Target, ladderlectin-like isoform X1 from Poeciliinae: MKTLTLLFCAFLALNQAAVVPERQDENLENAEVLQPEAGDAVPNEDLEVMTVQSCSWGWSLFNGRCYRYFSAYRTWAQAEKNCLTMQANLASIHSYEEYEFIHRLILDSVNSHVETWIGGTNAQESSVWLWSDGSNFLDANWCPGQPYSGNRCATMNYLVNGCWRSYPCTNTRPYVCVKRN

Starting nanobody: EVQLVESGGGLVQPGGSLRLSCAASGFTVSSYRMAWFRQAPGKEREGVSGINLRLGTTYYADSVKGRFTISSDNAKNTVYLQMNSLRPEDTAVYYCARQKRPRGEPGLESEYGYWGKGTLVTVSS

The two are predicted to dock like this:
Amino acid sequence: MKTLTLLFCAFLALNQAAVVPERQDENLENAEVLQPEAGDAVPNEDLEVMTVQSCSWGWSLFNGRCYRYFSAYRTWAQAEKNCLTMQANLASIHSYEEYEFIHRLILDSVNSHVETWIGGTNAQESSVWLWSDGSNFLDANWCPGQPYSGNRCATMNYLVNGCWRSYPCTNTRPYVCVKRN
Amino acid sequence: EVQLVESGGGLVQPGGSLRLSCAASGFTVSSYRMAWFRQAPGKEREGVSGINLRLGTTYYADSVKGRFTISSDNAKNTVYLQMNSLRPEDTAVYYCARQKRPRGEPGLESEYGYWGKGTLVTVSS
């Protein structure tokens, strides 16, 4: 079972300074057509050939999922409930590339390194970590010495490299929601 | 002295296409979130599409997904909105906007603090 969220390569290039002239736009799959030619608009006969994946206003696409950072401070459960009102969950993280994207999303949203709720919790049984969206919790990026024992919830960006810690679920933090495209 | 100047609006038949341009000065478009908003007569202004060049992401109102595409040309410091398969309900004044500094949550109109004067798009037979 697996799903793989790839491909950071194109994304990394996009986050360097210059960007994509709209040509290479970020999304090779997205639009190699975005070429503004001088003066000539291509008729849109290519239209049904490509379906562009995109996220709703305010959400950012990465590998088929849409993410959004919220700066409001909420407890873990209140944050999860807020994500649910938008048909989303607190973010689950399944690859280094997804983790790195979320790290950059947070930095872009607040221009600082901020410890942020993600969807992991062991509140039901302290030896069992679960993602709130029901996906399988397999690999984690715990900071050294983490997680602490006890029934807690996961944050990312505890240390500057973005690693995770377990944190009391009733404390408040900003958060990231994720939903399918 | 941030300035945003839209162009490319006009009258077009349903099913047609237009490309709007937003020429920016006083800042570099690749450093900020940029967006297009529109306001139809008698309605509140609404977000249409946004681009975040630092993350390389774009996003769209549900009503325009699949028909509109936002892009930029960083050498010309310009953001574009390609509008295909236009419908009468796309008739509106379209505004280009830049997010304020230092930051804010994406998706909120109140996070945009610099606005062009707008360009009118009319879709009508």

The site comprised a target loop from Ser54 to Trp59, neighbouring strands bearing Ser60 and Arg68, and a helix presenting Phe101, Leu105 and the acidic Asp108. The binder's framework met the loop, CDR1 and CDR2 faced the helix, and CDR3 reached both. Numbering is sequential along each chain and follows no antibody scheme. All structures and binding effects were computed and would need experimental confirmation.

The first design carried p.Leu55His/p.Arg103Phe/p.Pro106Ser/p.Leu108Val. Binder Leu55 and Arg103 had rested on the target helix, Pro106 had contacted target Gly58 and Arg68, and Leu108 had grazed the site. Upon these replacements, the complex was predicted to form far less readily. No reliable pose emerged, and no single replacement could be blamed.

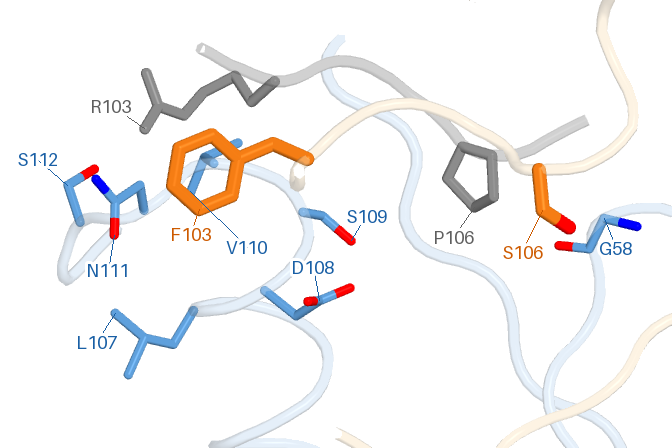
p.Arg103Phe/p.Pro106Ser on the parent pose near target Gly58 and Ser109, with old side chains gray, new ones orange and target residues blue. In every panel, a dashed line is a polar contact in that particular model; the text counts only contacts that most of the models share.

In p.Asn52Lys/p.Leu55Phe, CDR2 exchanged a hydrogen-bond partner of target Asp108 and a leucine lying against target Arg104, Leu105 and Asp108. This binder was predicted to underperform the parent sequence badly. Its placement was uncertain, but the larger side chains may have crowded the helix.

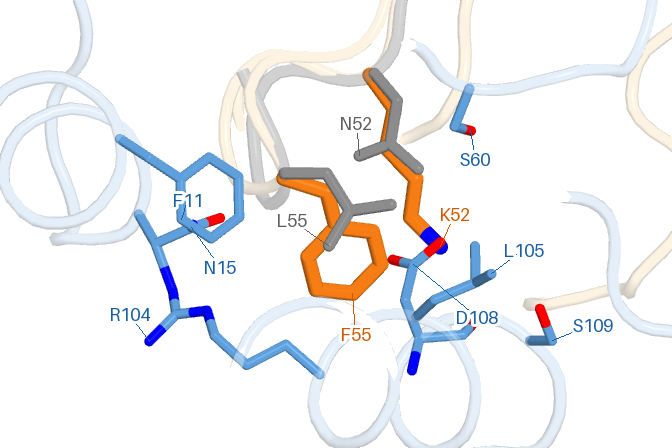
p.Asn52Lys/p.Leu55Phe on the parent pose near target Arg104, Leu105 and Asp108.

Also in CDR2, p.Gly56Glu/p.Thr57Trp replaced a glycine without stable contacts and a threonine seated on target Ser60 and Phe101. For this pair, modelled binding was much looser, with no dependable pose. Tryptophan may have overfilled the threonine's space, or the loop may have needed glycine's flexibility.

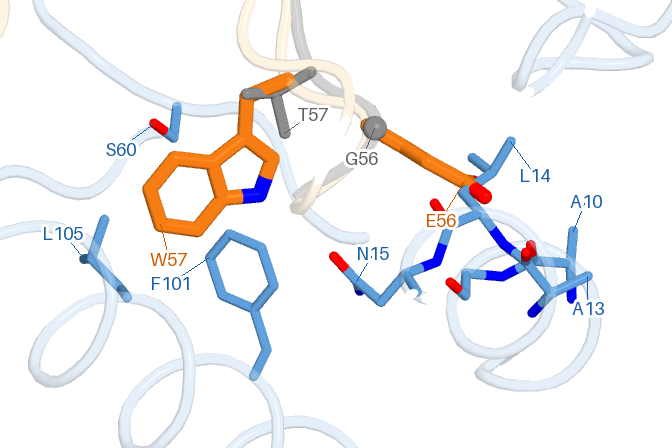
p.Gly56Glu/p.Thr57Trp on the parent pose near target Ser60, Phe101 and Leu105.

The design p.Arg54Val/p.Glu105Leu altered a CDR2 arginine salt-bridged to target Asp108 and a CDR3 glutamate hydrogen-bonded to target Ser71. When assessed, it fell far below the parent sequence in predicted binding. Its contacts were unresolved, although neither aliphatic side chain could supply those polar bonds.

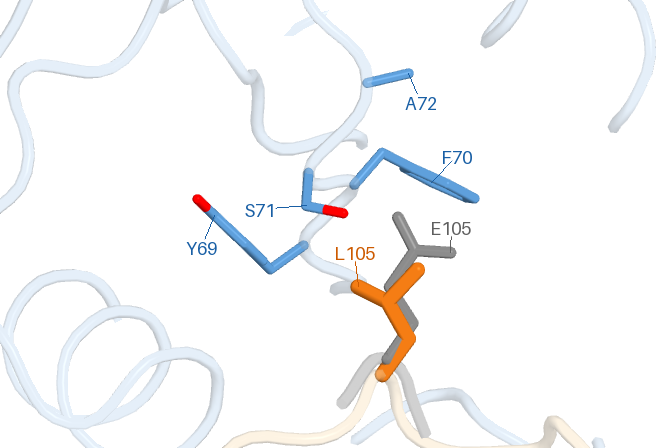
p.Glu105Leu on the parent pose near target Tyr69, Phe70 and Ser71.

In CDR3, p.Glu105Asp/p.Leu108Trp shortened the same glutamate and enlarged a leucine that had brushed target Trp57 and Arg68. With both applied, binding was expected to be reduced. The pose was uncertain; aspartate may have fallen short of target Ser71, or tryptophan may have fitted poorly.

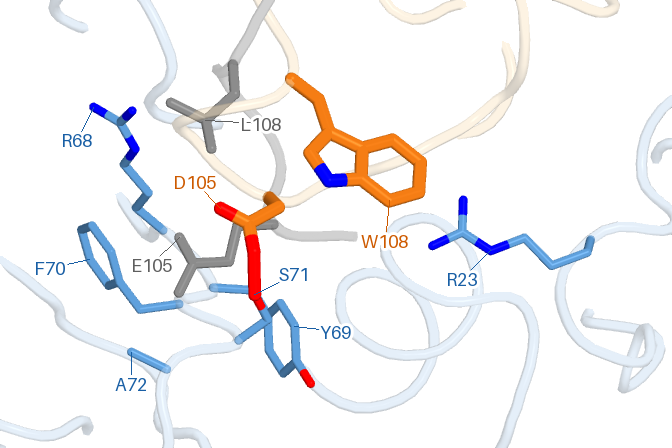
p.Glu105Asp/p.Leu108Trp near target Arg68, Phe70 and Ser71.

Next came p.Leu53Tyr/p.Arg54Thr/p.Gly104Tyr/p.Tyr112Phe. Of these binder residues, only Arg54 had made a substantial contact, its salt bridge to target Asp108. Upon replacement, the modelled complex formed far less readily and had no clear geometry. Lost charge pairing and added aromatic bulk were both plausible causes.

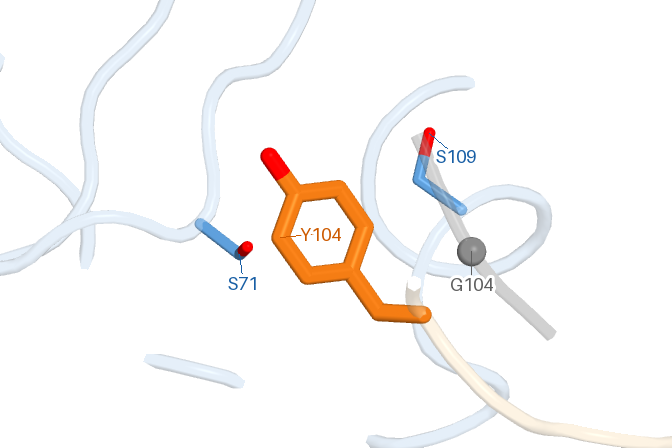
p.Gly104Tyr on the parent pose near target Ser71 and Ser109.

The single replacement p.Arg54Leu changed only that partner of target Asp108. The binder was predicted to underperform the parent sequence by a wide margin and could not be placed reliably. This isolated position 54 and suggested, in line with the valine and threonine designs, that the starting interface depended on its positive charge.

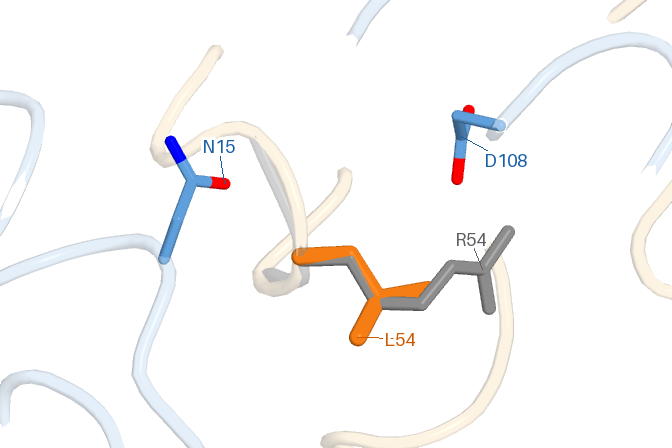
p.Arg54Leu on the parent pose near target Asn15 and Asp108.

The following design carried p.Leu53Phe/p.Thr57Val/p.Tyr59Val/p.Pro106Thr. Binder Leu53 had lacked a stable partner, whereas Thr57 had met target Ser60 and Phe101, Tyr59 target Trp57 and Gly58, and Pro106 target Gly58 and Arg68. For this set, computed binding was looser. No pose was trustworthy, but valine probably covered the target loop less well than the tyrosine ring had.

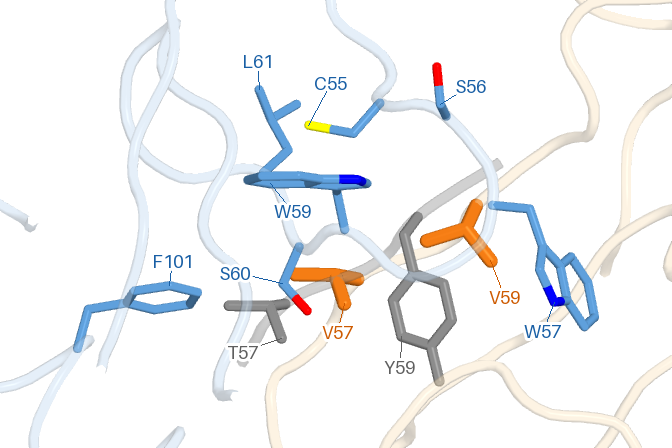
p.Thr57Val/p.Tyr59Val near target Trp57, Ser60 and Phe101.

Both residues changed by p.Gly107Arg/p.Tyr112Leu lay in CDR3 beside target Trp57, which the glycine backbone had hydrogen-bonded and the tyrosine had skimmed. On assessment, predicted binding was far weaker than for the parent sequence. The pose was undefined; an arginine side chain may have obstructed the close backbone approach.

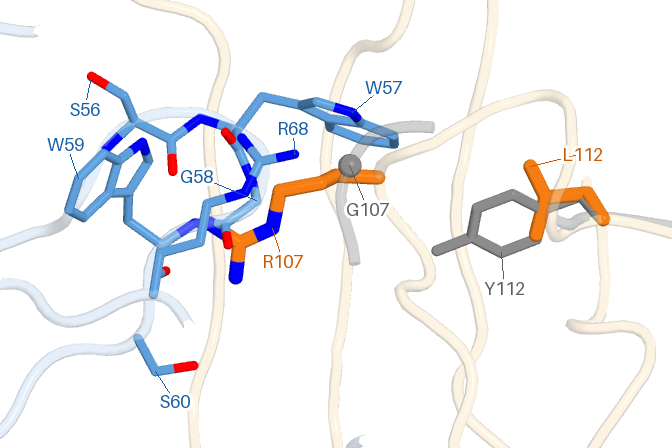
p.Gly107Arg/p.Tyr112Leu on the parent pose near target Trp57, Gly58 and Arg68.

The replacement p.Pro102Gly affected a CDR3 proline with no persistent target contact. With it applied, binding was predicted to be enhanced, and this design became the parent sequence. Glycine made no persistent contact either, but the pose shifted. Removing the proline's backbone constraint may have let CDR3 settle more favorably.

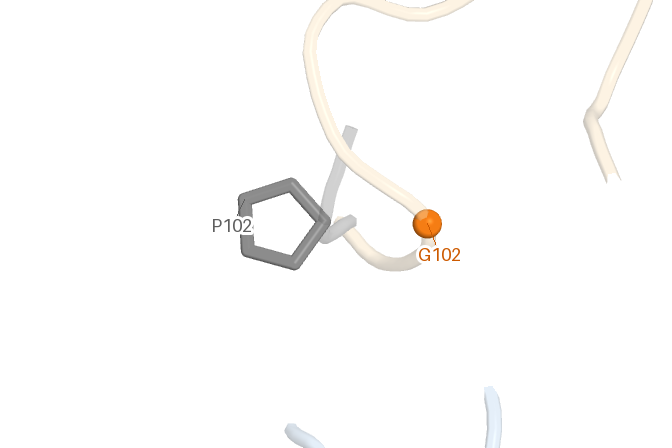
p.Pro102Gly, with no target residue close enough to draw.

That parent sequence received p.Arg33His/p.Asn52Arg/p.Thr58Ala/p.Leu108Tyr. Binder Arg33 had formed a salt bridge, and Asn52 a hydrogen bond, with target Asp108. Binder Thr58 had only grazed the target, and Leu108 had no lasting contact. Upon these replacements, the complex was predicted to form more readily, and all were carried forward.

In the shifted pose, binder Arg52 formed a salt bridge with target Asp108 and hydrogen bonds with target Ser60 and Ser109, while binder His33 hydrogen-bonded to the same aspartate. Binder Ala58 and Tyr108 touched lightly, and Pro106 lost its contacts with target Gly58 and Arg68. Arginine's branched head may have helped by linking helix and strand in a way the earlier lysine could not, although neither was tested alone.

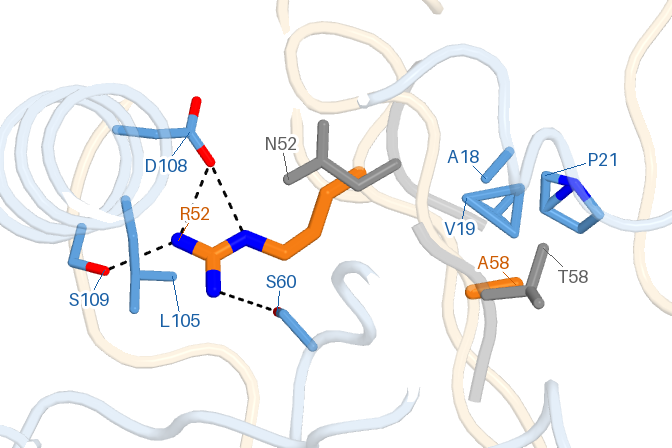
p.Asn52Arg/p.Thr58Ala near target Ser60, Asp108 and Ser109.

In CDR2, p.Tyr59Asp replaced the ring lying on target Trp57 and Gly58. This binder roughly matched the parent sequence in predicted binding and was not retained. Aspartate still touched target Trp57 and hydrogen-bonded to the backbone of target Gly58 and Trp59. Binder Pro106 regained its contacts, while Glu105 left target Tyr69, so gains and losses apparently cancelled.

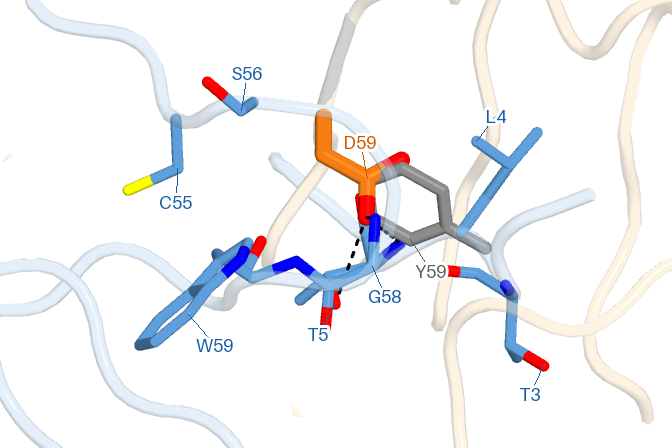
p.Tyr59Asp near target Gly58 and Trp59, with the old binder overlaid on the new pose.

The next design was p.Leu55Asn/p.Ala58Arg/p.Arg103Asn/p.Gly107Asn. Binder Leu55 had lain on the target helix, Ala58 had brushed target Cys55 and Trp59, Arg103 had met target Asn111, and Gly107 had bonded to target Trp57. For this combination, modelled binding was much looser, without a credible pose. Lost hydrophobic packing at position 55 or crowding at 107 may have contributed.

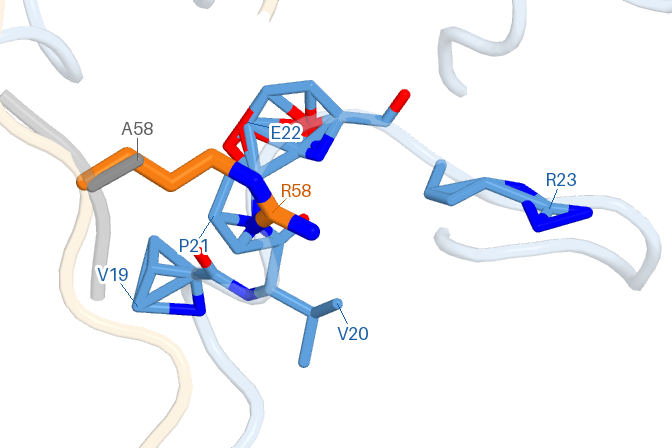
p.Ala58Arg on the parent pose near target Val19 to Arg23.

The conservative pair p.Val29Ile/p.Gln99Asn changed CDR1 and CDR3 residues that had no regular target partner. When assessed, the binder was predicted to outperform the parent sequence by a large margin, and both replacements were kept. Neither new residue engaged the target, but the pose moved and binder Arg52 gained packing against target Leu105. The contacts alone did not explain so large a gain, which may have reflected better internal support of the loops.

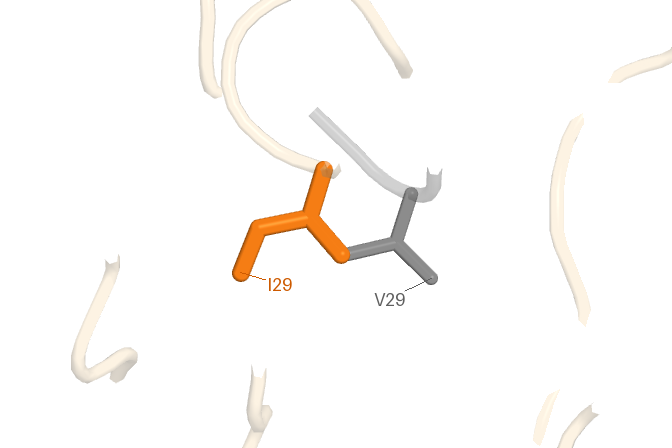
p.Val29Ile, with no target residue close enough to draw.

On this background, p.Tyr59Asp/p.Arg103Asn was examined. Binder Tyr59 had covered target Trp57 and Gly58, and binder Arg103 had lain along target Leu107, Asp108 and Asn111, hydrogen-bonding to the first and last. With both applied, predicted binding was reduced, and the parent sequence stood. Binder Asp59 still engaged the target loop, but Asn103 made no stable contact and Arg52 left target Leu105. Because p.Tyr59Asp alone had been neutral earlier, asparagine's short reach was the likelier cause.

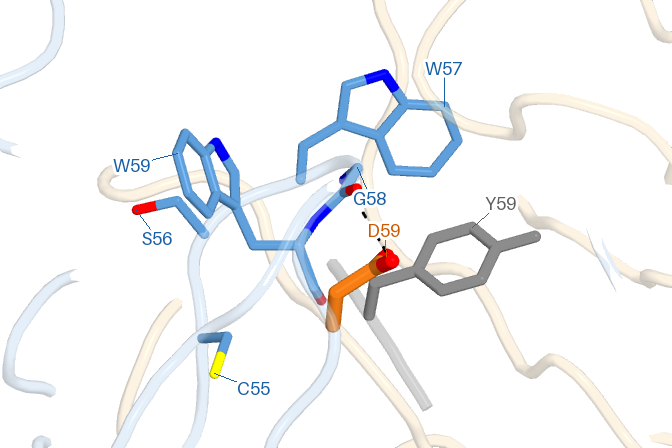
p.Tyr59Asp near target Cys55 to Trp59.

In CDR3, p.Arg103Phe/p.Glu109Ile replaced the same arginine at the end of the target helix and a glutamate without lasting contacts. Upon these replacements, the complex was predicted to form more readily, and both were kept. The pose shifted, with binder Phe103 lying across target Asp108, Ser109, Val110 and Asn111, while binder Ile109 found no steady partner. Broad aromatic packing plausibly compensated for arginine's hydrogen bonds, though the two replacements were not separated. Phe103 had also appeared in the first design, whose loss therefore probably reflected its other replacements or its different background.

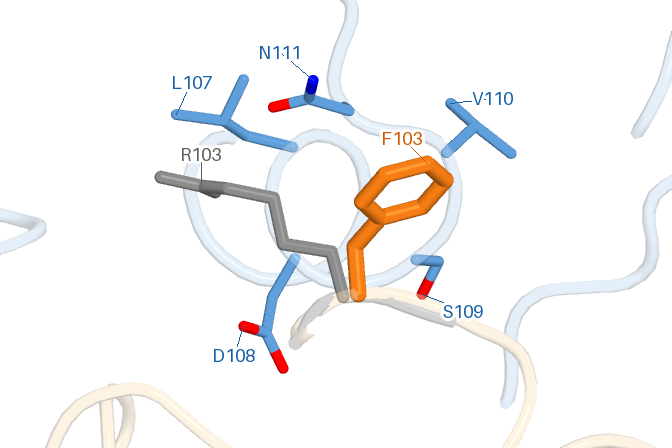
p.Arg103Phe near target Leu107 to Asn111, with the old binder overlaid on the new pose.

This design was the best overall and was predicted to bind far better than the starting nanobody. It carried p.Val29Ile/p.Arg33His/p.Asn52Arg/p.Thr58Ala/p.Gln99Asn/p.Pro102Gly/p.Arg103Phe/p.Leu108Tyr/p.Glu109Ile.

Final sequence: EVQLVESGGGLVQPGGSLRLSCAASGFTISSYHMAWFRQAPGKEREGVSGIRLRLGTAYYADSVKGRFTISSDNAKNTVYLQMNSLRPEDTAVYYCARNKRGFGEPGYISEYGYWGKGTLVTVSS

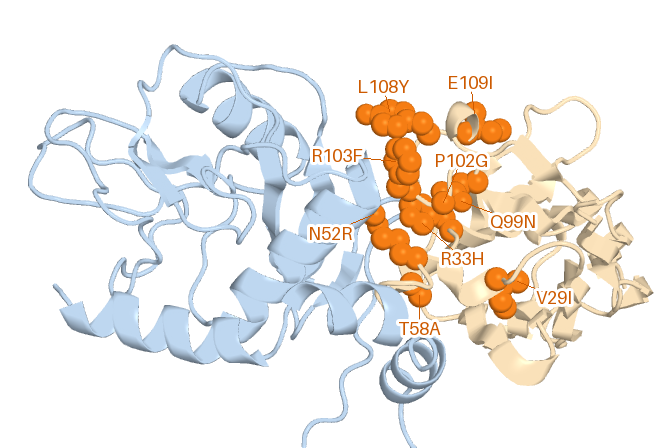
The final complex, with the target pale blue, the binder pale orange and side chains that differ from the start as orange spheres.

Overall, the predictions favored a binder that met target Asp108 with positive charge and hydrogen bonds, through Arg52 and His33, and covered the surrounding helix with Leu55, a compact Thr57 and a large side chain such as phenylalanine at 103. The target loop around Trp57 was held by the binder's aromatic Phe37, Tyr59 and Tyr60, its polar Asp62 and Lys65, and its Gly107 backbone, with aspartate tolerated at 59. Binder Glu105 supplied hydrogen bonds to target Ser71. Away from the contacts, the models favored Gly102 and the Ile29 and Asn99 pair in the binder.

The clearest change to avoid was loss of binder Arg54, although it was tested only in the starting sequence and its salt bridge was absent from the final interface. The predictions also disfavored designs that replaced binder Leu55, Thr57 or Glu105, or added a side chain at Gly107, though that evidence came only from combined replacements.